Substitutions in a minibinder against a bacterial adenylate/guanylate cyclase domain-containing protein

Target sequence: MSVRGLAAPGGAGRETTGAGAIAFTDIVGFTELTELHGDDAALALVDRQTSLTREVLPPASRIVKEIGDGLLLWFDDPVDALCTALTVQEHLAESALGDELPLWVRIGVHWGAPKRRGDDLIGHDVNLASRVTGLAGPGEVLCTGAVVDALGGAAAVAGVRIEFVGATYVKGLAAPVPVHAVTRSSTP

Starting binder: MEEEEERNLELYIKYRKEAEELVLKFFKKVAEVKGSDNAKALIKELRKNLQESLKELRREYRRKR

Structure prediction before any mutation:
Amino acid sequence: MSVRGLAAPGGAGRETTGAGAIAFTDIVGFTELTELHGDDAALALVDRQTSLTREVLPPASRIVKEIGDGLLLWFDDPVDALCTALTVQEHLAESALGDELPLWVRIGVHWGAPKRRGDDLIGHDVNLASRVTGLAGPGEVLCTGAVVDALGGAAAVAGVRIEFVGATYVKGLAAPVPVHAVTRSSTP
Amino acid sequence: MEEEEERNLELYIKYRKEAEELVLKFFKKVAEVKGSDNAKALIKELRKNLQESLKELRREYRRKR
Repeated sequence: MSVRGLAAPGGAGRETTGAGAIAFTDIVGFTELTELHGDDAALALVDRQTSLTREVLPPASRIVKEIGDGLLLWFDDPVDALCTALTVQEHLAESALGDELPLWVRIGVHWGAPKRRGDDLIGHDVNLASRVTGLAGPGEVLCTGAVVDALGGAAAVAGVRIEFVGATYVKGLAAPVPVHAVTRSSTP
Repeated sequence: MEEEEERNLELYIKYRKEAEELVLKFFKKVAEVKGSDNAKALIKELRKNLQESLKELRREYRRKR
């Protein structure tokens, strides 16, 4: 018997890879940043992104790998994924109040069942997460409709606001993929 | 995909491009300044205005959709 019928979307909480959240991060303007400010400054921002993300990752999540200027992340819970993404954006915004070169990041989240290859994740669900991330604006978190479906009613309890943005076509899919913006709910 | 859903996404993408332009402009302004202390002073001077500008762009986008 699975330890967690409650963990059905992310598998039974075991080592098996079932459904879960796939997230990417990307540094806004990284090419221009590197050209204007040099490789050392650009690498420092990449390291800062990785360090901040690692500090806030929930126990059942991981940085799958670094990809150029961004990160590929895995979560077994949709609330953890969205809350972590928002926390990363909040910490980056807070650090930009100083006199150091600020860092703006785009984040996208999808929910699916990717294949595992070693420590890596592959498949169309990973490509979807990457595509959604590319749509996101600076300091924003976007997610697919699949994440909204996996949340069910948990968004309200988690203090997360979901707003439909539109839908995009993805190669290999007949139906367009709904895309939503994710923010913190206002406190009363 | 319905035409309205494509138009809504196009509005978001336009907002995204405008926001990215502000970020890139900020990086360019800072890169033009000679010396680390001068760059730090400029970052400190401009950072709040950039954040406010990004928030206003988002607010404008939300009104249009």

All structures and binding effects described here are computed predictions, and none has been measured.

1. Q: How do the binder substitutions Y12→L, I43→M and R65→I compare with the starting design, the first baseline?

A: The mutant is computed to be unfavorable. In helix 1, Y12 lies against target A136, L142 and V165 and hydrogen-bonds to target E140 and the G137 backbone. Leucine cannot make these side-chain bonds and rests on target L135 instead. M43 loosens its hold on the target's D99–L101 loop, and I65 trades a salt bridge to target E163 for nonpolar contact.

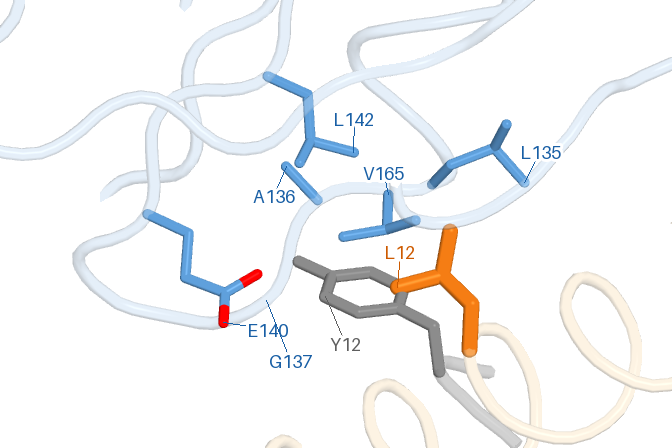
Y12→L, with the old side chain gray, the new one orange, and target residues including L135, G137 and E140 blue. The close-ups each come from a single predicted structure, whose polar contacts are dashed; the text goes by what most predictions agree on, which may be fewer bonds.

2. Q: What do Y12→D, R16→H and Y61→I do?

A: Together they are computed to be strongly unfavorable. D12 only grazes target V165, replacing a well-packed ring with a negative charge in the region of acidic target E140, a plausible cost. H16 leaves target L135 and hydrogen-bonds to E140. Position 61 had little contact to lose.

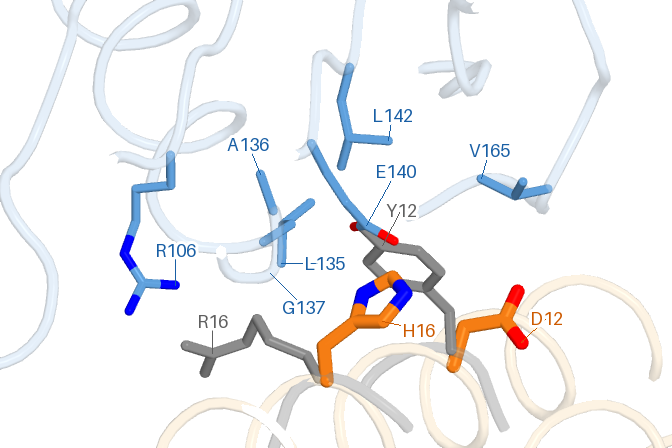
R16→H and Y12→D beside target L135, G137, E140 and V165.

3. Q: How does a mutant with E6→F, L9→M and L50→V fare?

A: It is computed to be favorable and becomes the baseline. Early in helix 1, F6 spreads over target A167, T168, Y169 and P176, where glutamate hardly reached. Flexible M9 moves from target T168 onto L135, V165–A167 and V179. V50 keeps its contact with target W104. Covering more nonpolar surface probably helps, though no substitution is tested alone.

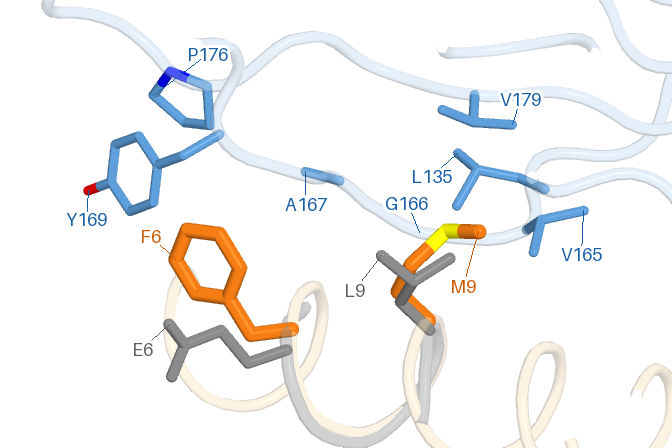
L9→M and E6→F with target L135, V165, Y169, P176 and V179.

4. Q: What follows from Y12→H, L54→Y and R58→Q?

A: The computed effect is strongly unfavorable. H12 hydrogen-bonds to target E140 and the L135 backbone but no longer covers A136 or L142. In helix 2, Y54 leaves target W104 for G137, and uncharged Q58 forfeits the salt bridge to target E140. The new hydrogen bonds apparently cannot offset these losses.

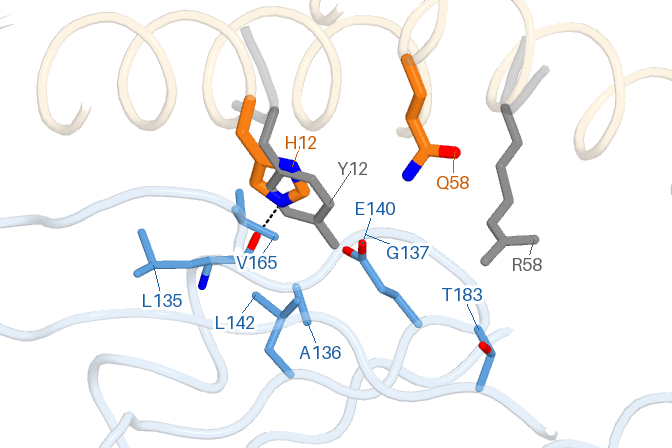
Y12→H and R58→Q near target L135, A136, E140 and L142.

5. Q: How does the baseline respond to E5→D, Y12→R and R65→Q?

A: This combination is computed to be unfavorable. R12 forms a salt bridge with target E140 but gives up the A136 contact and the bond to G137. D5 preserves its contacts, while Q65 loses the salt bridge to target E163. Every replacement of Y12 so far sacrifices part of its fit, suggesting that the ring and hydroxyl work together.

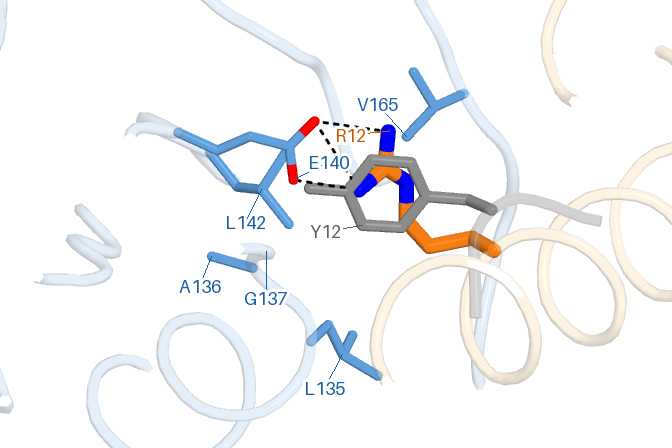
Y12→R among target A136, G137, E140, L142 and V165.

6. Q: What is the effect of K40→R, R62→E and R65→N?

A: The mutant is computed to be about neutral, so the baseline stays. R40, in helix 2, gains a salt bridge to target D99, while the binder's tail loses its bridges to target E163. The changes may cancel, or these probably exposed charge pairs may contribute little.

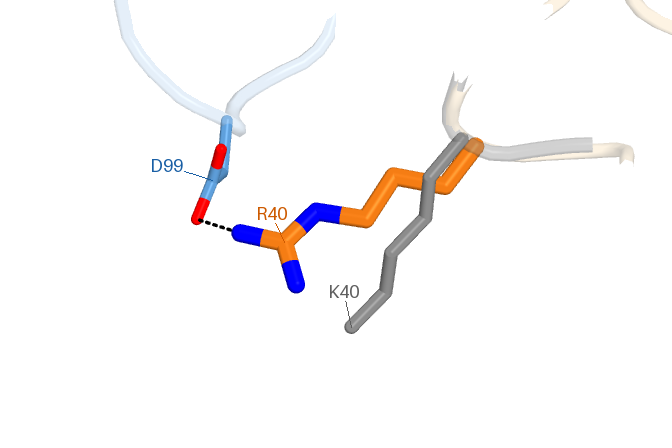
K40→R beside target D99.

7. Q: Where do F6→W, N8→P and A19→I lead?

A: They are computed to be unfavorable. Of the target residues F6 covers, bulkier W6 retains only P176. Proline lacks the amide hydrogen a helix needs, so P8 may distort helix 1, which would fit binder E5 losing its backbone bond to target A167. I19 keeps target P138 and adds G137.

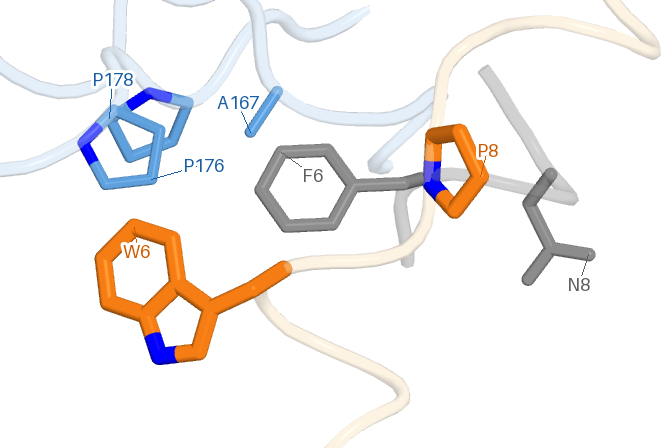
F6→W and N8→P near target A167, P176 and P178, with the old binder laid onto the new pose.

8. Q: What happens with V23→F, A31→N and Q51→W?

A: A strongly unfavorable change is computed. V23, midway along helix 1, sits among target V28, W104 and P138. Phenylalanine loses P138, perhaps because its ring is too large for that space. N31 still meets target L36, and W51 finds no lasting partner.

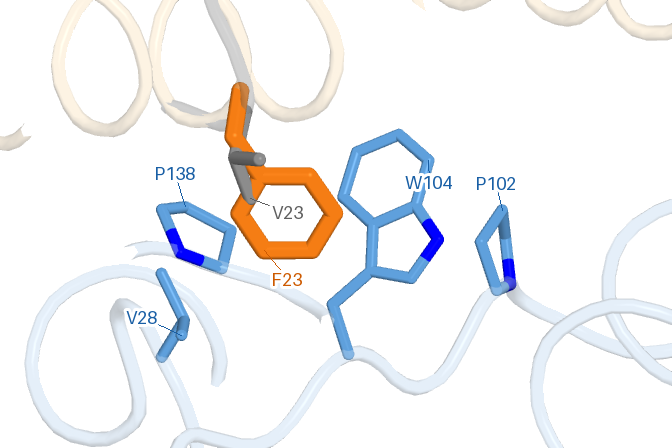
V23→F with target V28, P102, W104 and P138.

9. Q: How do A19→N, L24→I and L54→K compare with the baseline?

A: This mutant is computed to be strongly unfavorable. N19 and I24 keep their target partners, P138 and E32. K54 swings from target W104 into a salt bridge with E140, and binder F27 and V50 also lose W104, although binder L46 gains it. Disturbed packing around this tryptophan is a possible cause.

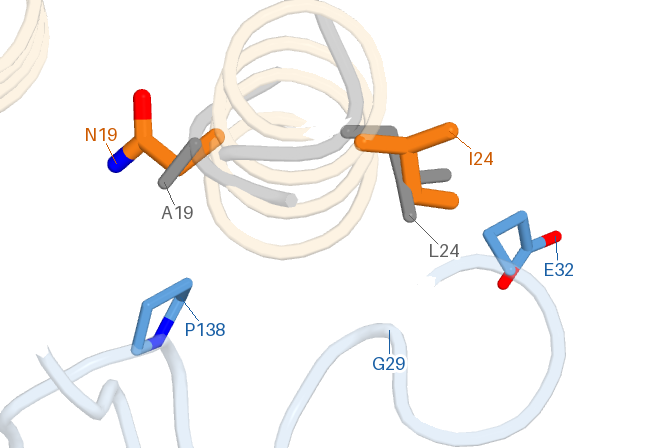
L24→I and A19→N beside target G29, E32 and P138.

10. Q: What comes of F27→I, K40→E and I43→T?

A: Their computed effect is roughly neutral, and they are not kept. I27 lets go of target W104 but retains L33 and the backbone bond to H37, adding G29 and E32. Alternative packing may compensate for the missing ring. Binder K40 and I43 were only marginally engaged.

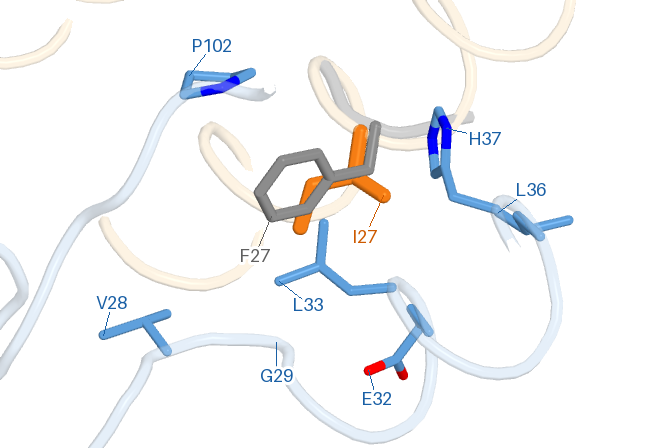
F27→I near target G29, E32, L33 and H37.

11. Q: What do M1→F, L24→I and R47→Y produce?

A: The result is computed to be favorable, and this mutant becomes the baseline. At the N-terminus, where methionine had no stable contact, F1 lies against target F164, A167, P176 and P178. In helix 2, Y47 gives up a bond to the target S95 backbone, keeps A96 and P102, and adds W104, which binder Q51 now also hydrogen-bonds to. I24 still meets target E32. Both new rings suit these nonpolar surfaces, but their contributions cannot be separated here.

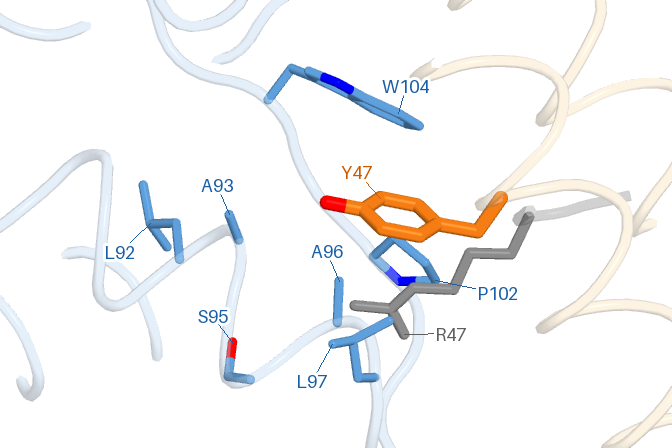
R47→Y with target S95, A96, P102 and W104.

12. Q: How do F1→M, F26→I and R65→Y affect the design?

A: They are computed to be strongly unfavorable. Restoring methionine vacates the patch around target F164 and P176, a likely cost. I26 still touches target P102 and W104, but neighboring binder F27 loses L101 and W104. Y65 keeps a bond to the target F164 backbone and drops the E163 salt bridge.

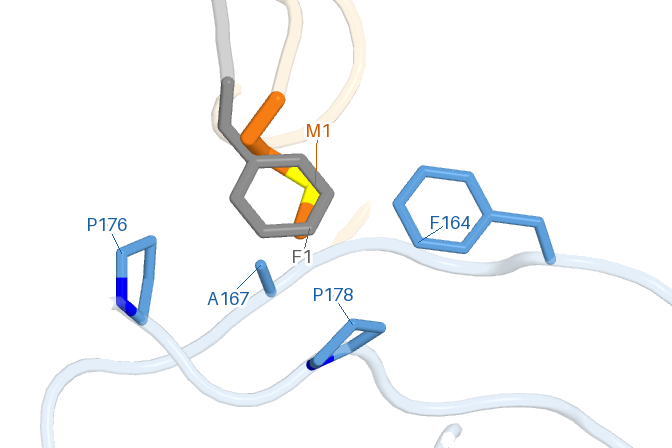
F1→M near target F164, A167, P176 and P178.

13. Q: What is the outcome of M9→K, K44→F and L54→T?

A: The mutant is computed to be unfavorable. K9 abandons the patch formed by target L135, V165 and V179 for T168, as might be expected of a charge that prefers water. Shorter T54 no longer reaches target W104. F44 picks up target L97, apparently too little to compensate.

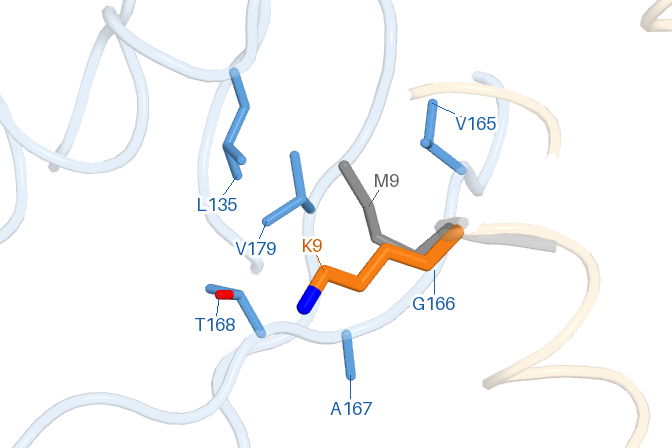
M9→K with target L135, V165, T168 and V179.

14. Q: How do E5→D, F27→Y and R63→A fare?

A: Essentially no change is computed, and the baseline stands. D5 keeps its bond to target A167, which runs between backbones and needs no particular side chain. Y27 retains most of its packing and adds a hydrogen bond to the target P102 backbone, perhaps only replacing bonds to water. Position 63 has no lasting contact in either form.

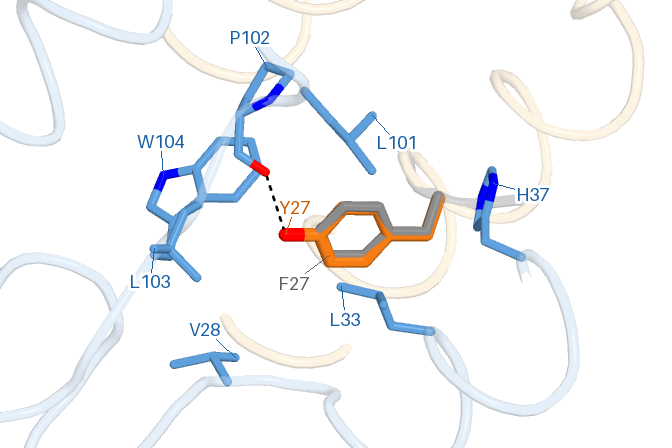
F27→Y among target L33, H37, L101, P102 and W104.

15. Q: What if E5→D and F27→Y come with A19→G instead?

A: This too is computed to be about neutral and is not carried forward. Y27 again bonds to the target P102 backbone. Without a methyl group, G19 only brushes target P138, and binder Y15 loses target E140. Neither contact appears essential.

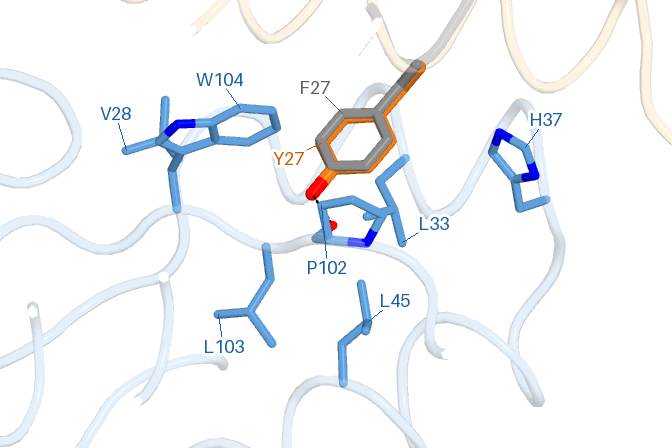
F27→Y beside target L33, H37, P102 and W104.

16. Q: What results from F1→V, E5→N and V23→E?

A: The trio is computed to be strongly unfavorable. V1, like methionine, fails to engage the target F164 patch. E23 brings a charge to a nonpolar site, keeping target W104 but losing V28 and P138. N5 preserves its contacts, so positions 1 and 23 are the likelier causes.

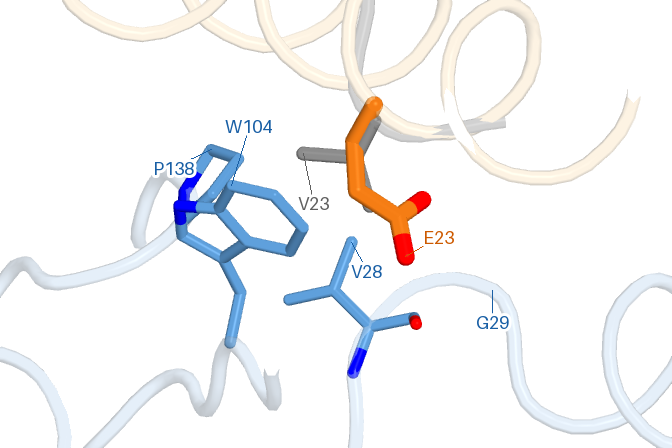
V23→E with target V28, G29, W104 and P138.

17. Q: How do F6→Y, Y15→R and Y47→K compare?

A: The computed change is unfavorable. K47 bonds to the target G98 backbone but leaves A96 and W104. R15 forms a salt bridge with target E140, while nearby binder Y12 loses its bond to target G137. Y6 keeps most of its packing, apart from target T168. Exchanging rings for charges may explain the decline.

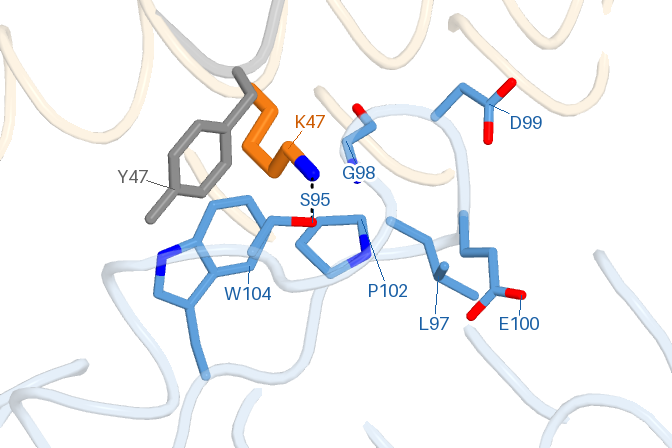
Y47→K near target G98, P102 and W104.

18. Q: What do E5→D, R16→M and Q51→E do?

A: They are computed to be about neutral, leaving the baseline in place. D5 behaves as before. M16 loses the bond to the target G134 backbone and shifts from L135 and A136 toward E140. E51 still hydrogen-bonds to target W104. Arginine therefore seems dispensable at position 16.

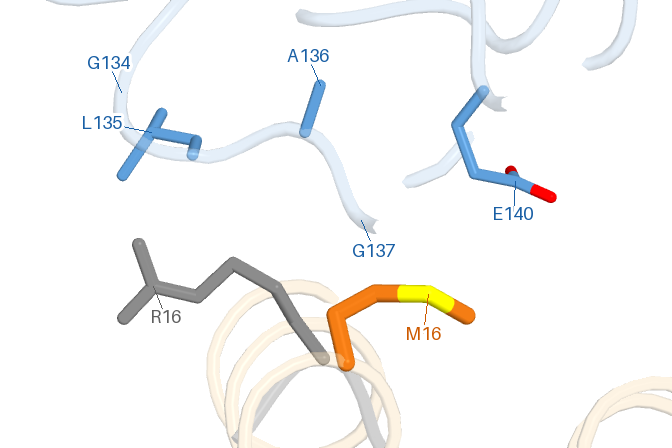
R16→M beside target G134, L135, G137 and E140.

The best design overall is mutant 11, which carries M1→F, E6→F, L9→M, L24→I, R47→Y and L50→V. It is computed to be favorable relative to the start, with a confidently predicted interface.

Final binder: FEEEEFRNMELYIKYRKEAEELVIKFFKKVAEVKGSDNAKALIKELYKNVQESLKELRREYRRKR

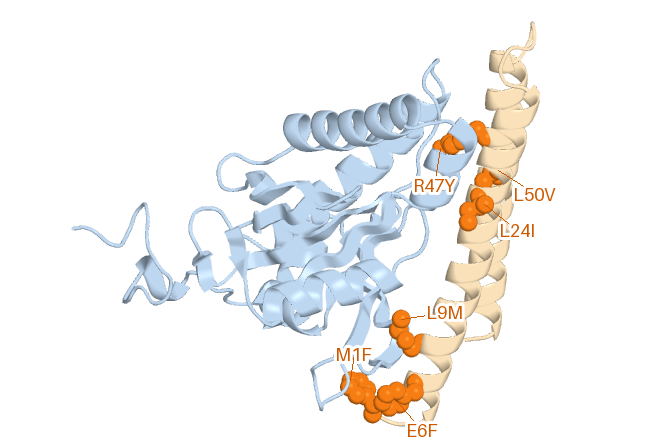
The final complex, with the target pale blue, the binder pale orange, and side chains that differ from the start as orange spheres.

What does this target want from a binder? Since substitutions always come in groups, preferences at single positions are inferences. The predictions favor nonpolar coverage of the target surface around F164–Y169 and P176–V179, supplied by phenylalanine at binder positions 1 and 6 and methionine at 9. They favor tyrosine at binder position 12, which both packs against the target and hydrogen-bonds to its G137 and E140. Around target W104, they favor a compact nonpolar residue such as valine at binder position 23, tyrosine at 47 and leucine at 54, alongside F26 and V50. Binder position 27 accepts phenylalanine, tyrosine or isoleucine, and positions 5, 16, 40, 62 and 65 also tolerate some change.

The predictions weigh against replacing binder Y12 or F1, putting charges at binder positions 9, 23 or 54, enlarging V23, or placing proline within helix 1. No mutant that trades nonpolar packing for a new salt bridge to target E140 improves predicted binding.